Shaping an antibody against a lupin CTLH-domain protein

A tryptophan on a helix marks this site, with an arginine and a tyrosine on the following turns. The target is a TPR1-like CTLH-containing domain-containing protein from Lupinus, possibly just one domain of it. All structures and outcomes here are computed predictions, plausible but untested by experiment.

Target sequence: MDSSSNDLGLLLISHYLQERGFHETARTLERESRVIFNLDYFASQIREGLFDTAEEYLSAFTKASDNWMSARVIYLVKQLKLIEALYETYAQSIVEREFTQFETINPRITDEAIKLVEMRNPRSHPMLQNFHRQSMRMRVAEEVKGIIRTNPIFRGKLEYPTFQVTLQRLINMADITNGPNGRVISLFNNRYNSIGRN

Starting antibody Fv: VH: EVQLVESGGGLVQPGGSLRLSCAASGFTIGSSWMSWVRQAPGKGLEWVSVIQTAGFIYYADSVKGRFTISRHNSKNTLYLQMNSLRAEDTAVYYCARDPFEIDVWGQGTTVTVSS VL: DIVMTQSPSFLSASVGDRVTITCRASQGNKYAYFAWYQQKPGKAPKLLIYAASSLQSGVPSRFSGSGSGTEFTLTISSLQPEDFATYYCQQSDIAGYSTFGQGTKLEIK

Computed backbone of the complex, before any changes:
């Protein structure tokens, strides 16, 4: 009950921020509260090559040790980040700092990453036949969206609820006839009932 | 109905090359992980290669450097280019839809490598 | 590399028998995915069990899977004549690398 009431309040605030276009503030609320994961935002960061931002956002909700779905999402983003680093910058530190988490999950991921950064010409690696940066970003973004939709950690966190639905849940948990709060909620119900009947 | 149909198998001499094709229907090939699995005569199944939706590719050690998996999404077709063929590559080659387990198999195409 | 070892390699049983096939992985990956396949002579394999214990749609309920870590079993609770086949276990990982067991040939007496 207590956590449910706090979650409903946060959902109302989240809805308001989205409606007013306060997107940076909404992202911060999402990371801190974990009531909503904005899947389209996460995917957009991957499409734009902003992998560190995408990883930071995801890390507020899950880690590779949580389940196989989280592990696969994290793997796909880090693998893409590594591949792009091989074409533009020195990638050794990515493997040394960011791939060690896979040693207990799947050491082949780490081993293949080490082999890749040690190659003289990484484009010749059999893994990377026909590398296309933008195409791979788009494909990773779509794949991680699909995986997250099935991940129980994100259950109930992928849709912004409508204001009316969220408010009605809060009213059901609190007696709207108790004191002045009931009158305020009733006024909102009258205004939003015609909108939320959809 | 989801279906996979392989083609391109045949008889080839050692050191030769062959390209296998796999036509997919009932789903979009670029939306799933796809694999090749082979089976030598009288032997068990051996995984050969996977291409992930994102385009990341892995190979079995026995074929690495000689085989190349690829796909053409608009043709809805998976390929396996096999170079430097050896007698031990003689097998039935199956195309497979492989999102985490193989849920759809093709009928297989036979590759024979002999002098 | 992970080696998948099935036992027995060959099994002869009568209609109605309970049959158990065991598969061992040489090591376990944390999120290793485990499956069982049936293959009849001249045919492609068919998925029976996924995620170690989940029954694939259209597979008779006499088939069941169990296990975790490095040891997995396939059980046929009451063997039928159509169950004559070779059975393979498979382990795959989150990156799609996989390994099959050597197979168990089941003959019906």
């Amino acid at each position: 009950m207590d956590s449910s009431s706090n979650d409903l309040g946060l959902l109302l605030i989240s809805h308001y921020l989205q409606e007013r276009g306060f997107h940076e503030t909404a992202r911060t609320l999402e990371r801190e509260s974990r009531v909503i994961f904005n899947l389209d935002y996460f995917a957009s960061q991957i499409r734009e090559g902003l992998f560190d931002t995408a990883e930071e956002y995801l890390s507020a909700f899950t880690k590779a040790s949580d389940n196989w779905m989280s592990a696969r999402v994290i793997y796909l983003v880090k693998q893409l980040k590594l591949i792009e680093a091989l074409y533009e910058t020195y990638a050794q530190s990515i493997v040394e700092r960011e791939f060690t988490q896979f040693e207990t999950i799947n050491p082949r991921i780490t081993d293949e990453a080490i082999k890749l950064v040690e190659m003289r010409n990484p484009r010749s690696h059999p893994m990377l036949q026909n590398f296309h940066r933008q195409s791979m970003r788009m494909r990773v973004a779509e794949e991680v969206k699909g995986i997250i939709r099935t991940n129980p950690i994100f259950r109930g966190k992928l849709e912004y609820p409508t204001f009316q639905v969220t408010l009605q849940r809060l009213i059901n948990m609190a007696d709207i006839t108790n004191g002045p709060n009931g009158r305020v909620i009733s006024l909102f119900n009258n205004r939003y009932n015609s909108i939320g009947r959809n | 109905e989801v279906q996979l149909v392989e083609s391109g198998g045949g008889l080839v001499q050692p050191g030769g090359s062959l390209r296998l094709s796999c036509a997919a229907s009932g789903f979009t090939i670029g939306s799933s992980w796809m694999s090749w699995v082979r089976q030598a005569p009288g032997k068990g199944l051996e995984w050969v290669s996977v291409i992930q939706t994102a385009g990341f590719i892995y190979y079995a050690d026995s074929v690495k450097g000689r085989f190349t998996i690829s796909r053409h999404n608009s043709k809805n077709t998976l390929y396996l280019q096999m170079n430097s063929l050896r007698a031990e590559d003689t097998a039935v080659y199956y195309c497979a839809r492989d999102p985490f387990e193989i849920d759809v198999w093709g009928q297989g195409t036979t590759v024979t490598v002999s002098s | 590399d992970i080696v998948m070892t099935q036992s027995p390699s060959f099994l002869s049983a009568s209609v109605g028998d309970r049959v158990t096939i065991t598969c061992r992985a040489s090591q376990g990956n944390k999120y290793a995915y485990f499956a069982w396949y049936q293959q009849k002579p001249g045919k492609a394999p068919k998925l029976l069990i996924y995620a170690a214990s989940s029954l694939q749609s259209g597979v008779p309920s006499r088939f069941s899977g169990s296990g975790s870590g490095t040891e997995f079993t396939l059980t046929i609770s009451s063997l039928q004549p159509e169950d004559f086949a070779t059975y393979y276990c498979q382990q795959s990982d989150i990156a799609g690398y996989s390994t099959f067991g050597q197979g168990t040939k089941l003959e019906i007496k």

HC and LC mark the antibody's heavy and light chains, each numbered sequentially; unmarked residues are the target's. Initially, HC CDR2 lies against Tyr75 and a largely hydrophobic patch around Ile83, HC CDR3 meets Trp68 and Arg72, and the LC loops reach from Ser65 to Ile109. Each mutant is compared with the parent, the best design so far.

What does HC A54N + LC K30D + LC Y97Q do? HC Ala54 grazes Val140 and Glu143, LC Lys30 hydrogen-bonds to the Ser65 and Ile105 backbones, and LC Tyr97 rests on Arg108. Result: the mutant is predicted to bind more weakly. The asparagine hydrogen-bonds to Glu143, but both new LC residues make only glancing contact, which probably outweighs that gain.

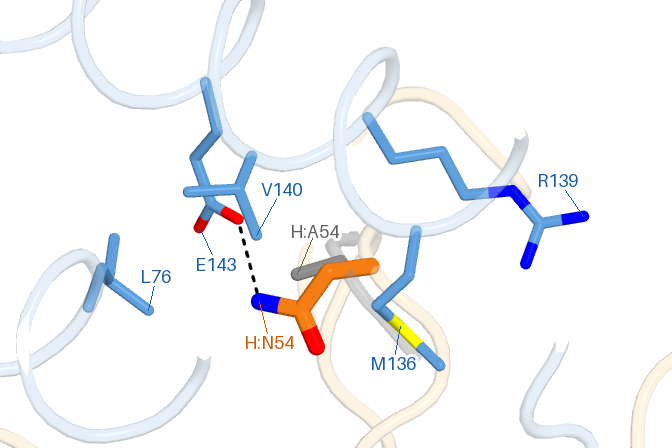
HC A54N near Val140 and Glu143, with the old side chain gray, the new one orange and target residues blue. In every panel, a dashed line is a polar contact in that particular model; the description keeps to bonds found in a majority of the models.

How does HC F56K + HC P99A + LC I94M fare? HC Phe56 covers Leu76, Ile83 and Val140. HC Pro99 and LC Ile94 make backbone hydrogen bonds to Arg72, and the isoleucine also contacts Ala71 and Ile109. Result: it is far less likely to bind, by the model. No reliable pose emerges. A charge in the hydrophobic patch is one plausible cause.

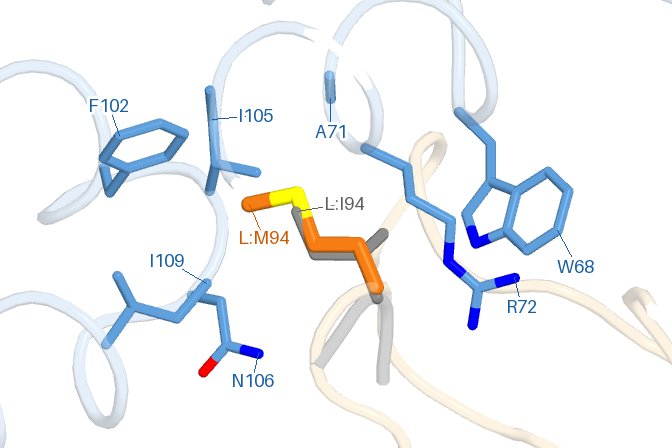
LC I94M beside Ala71, Arg72 and Ile109.

What about HC F56N + LC Y31F? HC Phe56 occupies that patch, while LC Tyr31 hydrogen-bonds to the backbones of Ala64, Ser65 and Asn67. Result: the pair is predicted to be harmful. The asparagine reaches only Gln79 and Met127, and the phenylalanine, lacking a hydroxyl, loses those three bonds while gaining a backbone bond to Trp68. Either loss could matter.

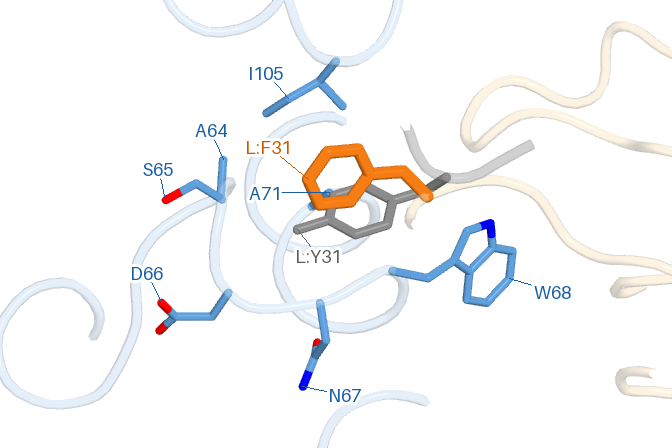
LC Y31F beside Ala64, Ser65, Asn67 and Trp68.

What follows from HC F100Y + LC D93H? HC Phe100 lies against Trp68 and Arg72, and LC Asp93 hydrogen-bonds to Asn106. Result: the changes are predicted to diminish binding. Histidine keeps the Asn106 bond, but tyrosine gives up Arg72, and HC Phe56 slips off Leu76 and Val140. Poorer packing may be responsible.

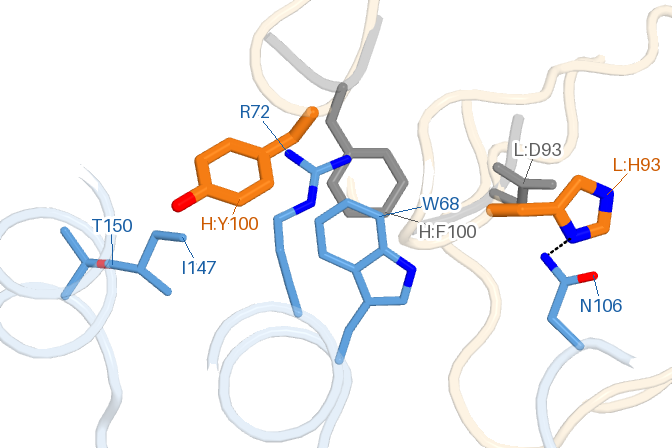
LC D93H and HC F100Y with Trp68, Arg72 and Asn106.

What happens with HC T53W + HC F56N? HC Thr53 only brushes Arg139 and Glu143, close to the patch under HC Phe56. Result: predicted binding is much weaker. The tryptophan reaches Leu76, Met136 and Val140, but the asparagine scarcely contacts anything. The antibody shifts, and HC Tyr58 leaves Tyr75, suggesting that the new ring cannot substitute for the old.

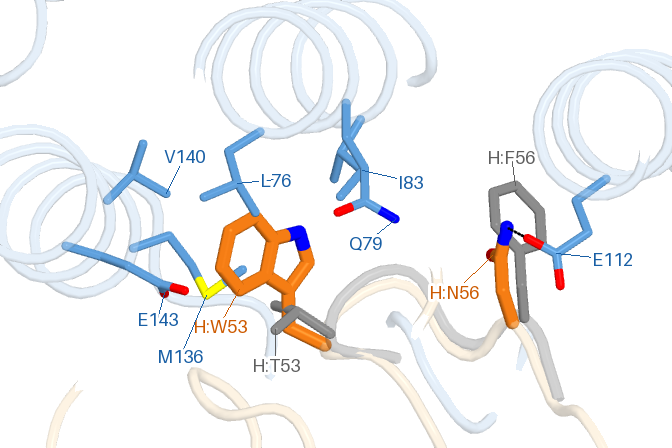
HC F56N and HC T53W near Leu76, Ile83 and Val140, with the old binder overlaid on the new pose.

And HC F100V + LC Y33M + LC D93L? HC Phe100 touches Trp68 and Arg72, LC Tyr33 has no lasting contact, and LC Asp93 bonds to Asn106. Result: this mutant is predicted to bind more tightly and becomes the parent. Valine and methionine both meet Trp68, leucine leans on Asn106, and LC Ile94 adds Tyr75 and Ile105, although LC Tyr31 loses contacts. Aliphatic groups may fit better around the indole, but no single change can take the credit.

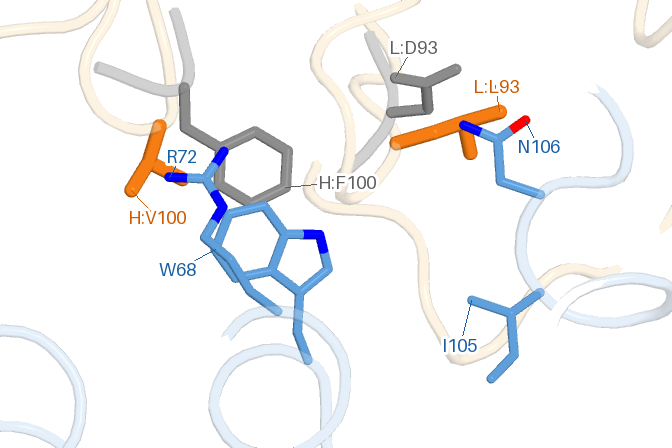
LC D93L and HC F100V with Trp68, Arg72 and Asn106.

Where does HC A54V + LC N29H + LC Y97F lead? HC Ala54 skims Val140, LC Asn29 hydrogen-bonds to the Ile105 backbone, and LC Tyr97 lies on Arg108. Result: the set is predicted to be very damaging. Valine gains packing and phenylalanine keeps Arg108, but histidine loses contact. The LC Asp1 salt bridge to Arg108 and the LC Ile94 bond to Arg72 also vanish, so lost polar contacts may explain the decline.

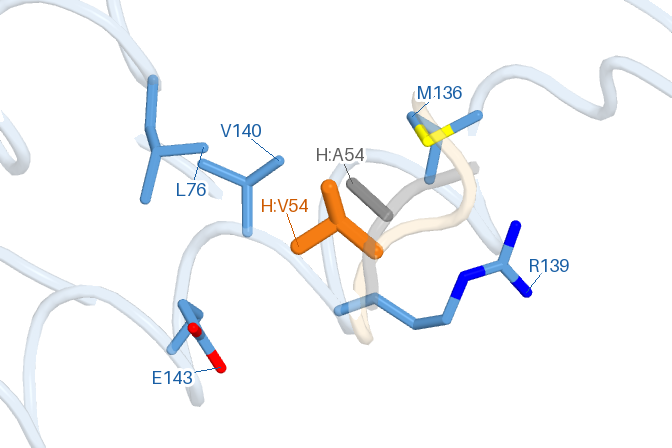
HC A54V near Arg139, Val140 and Glu143.

What does the model make of HC Y58P + LC Y97H? HC Tyr58 hydrogen-bonds to Tyr75 and touches Glu112; LC Tyr97 sits against Arg108. Result: binding is predicted to fall sharply. Histidine adds a hydrogen bond to Arg108, but proline makes no lasting contact, and HC Phe56 leaves Leu76, Leu80 and Ile83. Proline lacks a backbone NH and may distort CDR2.

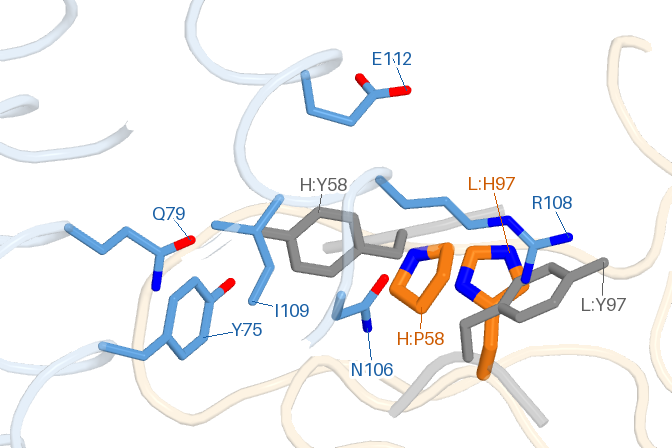
HC Y58P and LC Y97H with Tyr75, Arg108 and Glu112.

How about HC T53Y + LC A95F? HC Thr53 hardly reaches Arg139 and Glu143, while LC Ala95 touches Tyr75 and Ile109. Result: the pair is predicted to boost binding, and both changes join the parent. The tyrosine spans Met136, Arg139 and Val140 and hydrogen-bonds to Glu143, a bond HC Trp33 gives up. The phenylalanine adds Asn106 and Arg108. Both rings appear to fill underused space.

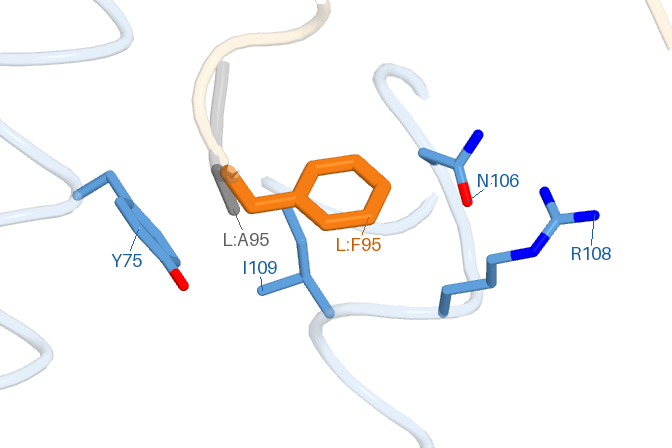
LC A95F among Tyr75, Asn106, Arg108 and Ile109.

What comes of HC Y58F + LC A32L + LC I94S? HC Tyr58 now rests on Arg108 and Glu112, LC Ala32 grazes Trp68, and LC Ile94 nestles among Trp68, Ala71, Arg72, Tyr75, Ile105 and Ile109. Result: the model finds binding much less likely. Phenylalanine keeps its neighbours and leucine adds little, but serine loses contact and the antibody moves. An emptied hydrophobic pocket is the likeliest cause.

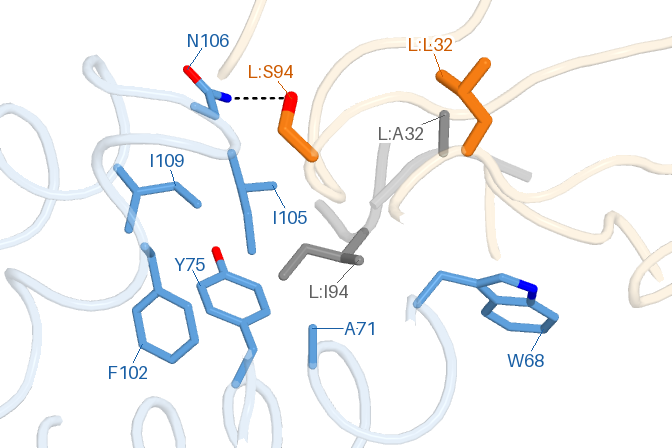
LC I94S and LC A32L near Trp68, Ala71, Ile105 and Ile109.

What is the effect of HC Y53T + HC I57T? HC Tyr53 covers Met136 and Val140 and bonds to Glu143; HC Ile57 just brushes Glu112. Result: weaker binding is predicted. HC Thr53 retains only Arg139, though HC Trp33 regains its Glu143 bond. Contact at HC 57 hardly changes, which points to the missing ring.

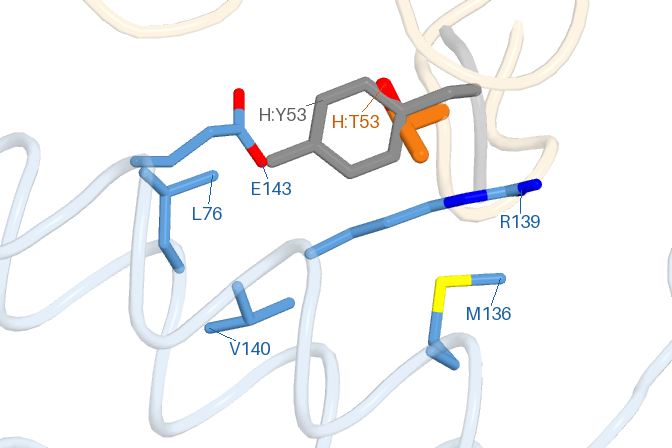
HC Y53T facing Met136, Arg139, Val140 and Glu143.

How does HC Y53T + LC I94V + LC F95L compare? HC Tyr53 holds Glu143, LC Ile94 fills its pocket, and LC Phe95 stretches from Tyr75 to Asn106. Result: the combination is predicted to be severely harmful. Threonine makes only slight contact, valine loses Trp68 and Ile105, leucine loses Asn106, and the pose shifts. Shrinking three side chains together probably loosens the fit.

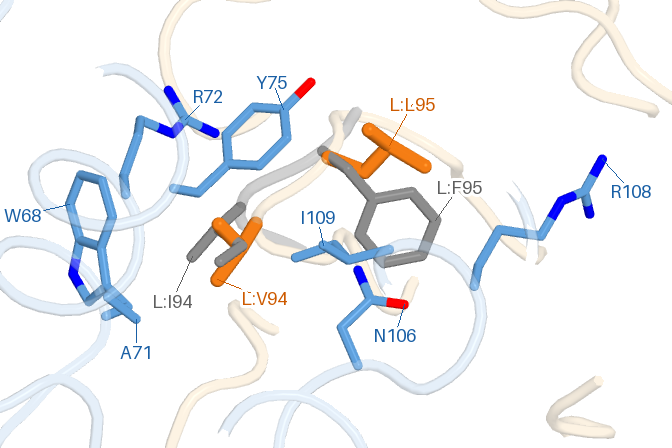
LC I94V and LC F95L with Trp68, Tyr75, Asn106 and Ile109.

What about HC G55R + LC I94L? HC Gly55 skims Met127, and LC Ile94 sits between Trp68 and Ile109. Result: the mutant is far less likely to bind, by the model. Without a dependable pose, contacts offer no explanation. The loop may need glycine's flexibility, or the pocket isoleucine's shape.

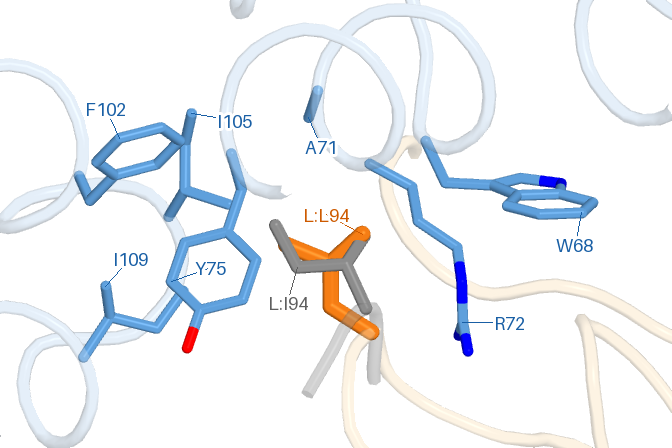
LC I94L among Trp68, Ala71, Ile105 and Ile109.

And HC S31E + LC F95V + LC Y97K? HC Ser31 makes a backbone hydrogen bond to Arg139, LC Phe95 covers Tyr75 and Arg108, and LC Tyr97 now hydrogen-bonds to Arg108. Result: the changes are predicted to diminish binding greatly. Glutamate keeps the backbone bond, but valine loses Asn106 and Arg108, and lysine brings a positive charge near Arg108. Repulsion probably compounds the lost packing.

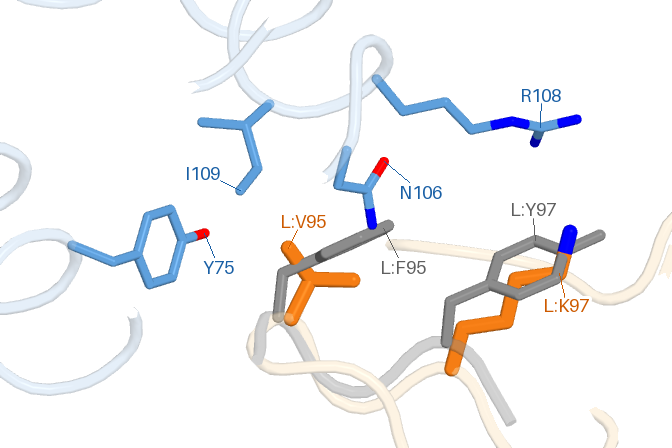
LC F95V and LC Y97K with Tyr75, Asn106 and Arg108.

What happens with HC I57T + LC M33T + LC L93D? HC Ile57 grazes Glu112, LC Met33 touches Trp68, and LC Leu93 leans on Asn106. Result: the model predicts much weaker binding. LC Thr33 still meets Trp68, but the aspartate does not recover its original Asn106 bond. HC Phe56 leaves Ile83, and HC Asp61 loses a salt bridge to Arg108. The more polar side chains may seat the antibody less well.

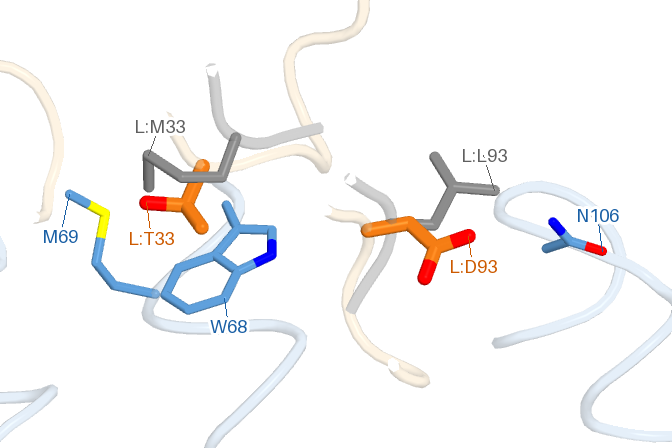
LC L93D and LC M33T near Trp68 and Asn106.

How does HC Y53W + LC K30G fare? HC Tyr53 bonds to Glu143, and LC Lys30 to the backbones of Ser65 and Trp68. Result: the pair is predicted to be damaging. Tryptophan keeps Met136, Arg139 and Val140 but misses Glu143, and glycine makes no lasting contact. Lost hydrogen bonds on either chain could be the reason.

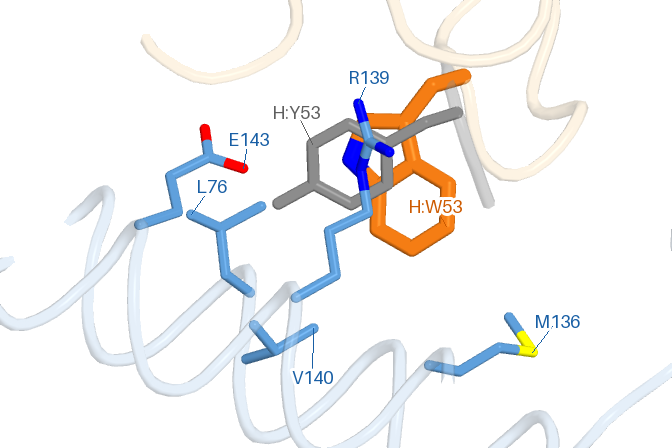
HC Y53W against Met136, Arg139, Val140 and Glu143.

What does HC Y53R + HC A54V + LC S92Q do? HC Tyr53 spans Met136 to Glu143, HC Ala54 brushes Ile83 and Met136, and LC Ser92 makes a backbone bond to Trp68. Result: it is predicted to bind more weakly. Arginine forms a salt bridge with Glu143 but loses Val140, valine packs against Ile83 and Met136, and glutamine keeps the backbone bond. Charge pairing may not compensate for the ring, especially beside the positive Arg139.

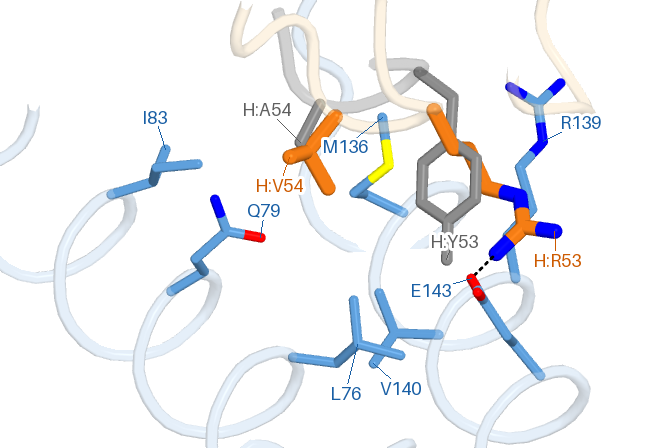
HC Y53R and HC A54V near Ile83, Met136, Arg139 and Glu143.

The best design overall carries HC T53Y + HC F100V + LC Y33M + LC D93L + LC A95F. Its interface is confidently modelled, and it is predicted to bind more tightly than the starting antibody.

Final design: VH: EVQLVESGGGLVQPGGSLRLSCAASGFTIGSSWMSWVRQAPGKGLEWVSVIQYAGFIYYADSVKGRFTISRHNSKNTLYLQMNSLRAEDTAVYYCARDPVEIDVWGQGTTVTVSS VL: DIVMTQSPSFLSASVGDRVTITCRASQGNKYAMFAWYQQKPGKAPKLLIYAASSLQSGVPSRFSGSGSGTEFTLTISSLQPEDFATYYCQQSLIFGYSTFGQGTKLEIK

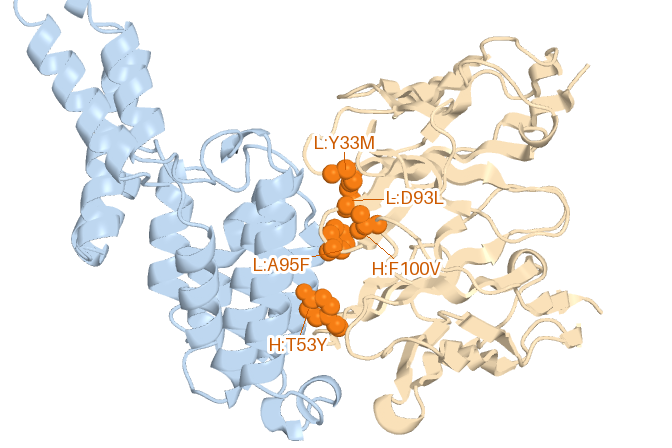
The final complex, with the target pale blue, the binder pale orange and side chains differing from the start as orange spheres.

What, then, does this target want? Changes always came in groups, so preferences at single positions are inferred. The predictions favor isoleucine at LC 94, in the pocket between Trp68, Tyr75 and Ile109, with phenylalanine beside it at LC 95. They favor tyrosine at HC 53, which both covers Val140 and bonds to Glu143, and phenylalanine at HC 56 against Ile83. Aliphatic residues at HC 100, LC 33 and LC 93 suit the surface around Trp68 and Asn106. Arg108 is best met by tyrosines at HC 58 and LC 97 and by nearby aspartates, while LC Lys30 holds the target's backbone.

The predictions argue against shrinking or reshaping LC Ile94, putting polar residues at HC 56 or proline at HC 58, and placing a positive charge beside Arg108. They also disfavor buying a new hydrogen bond or salt bridge at the cost of established packing.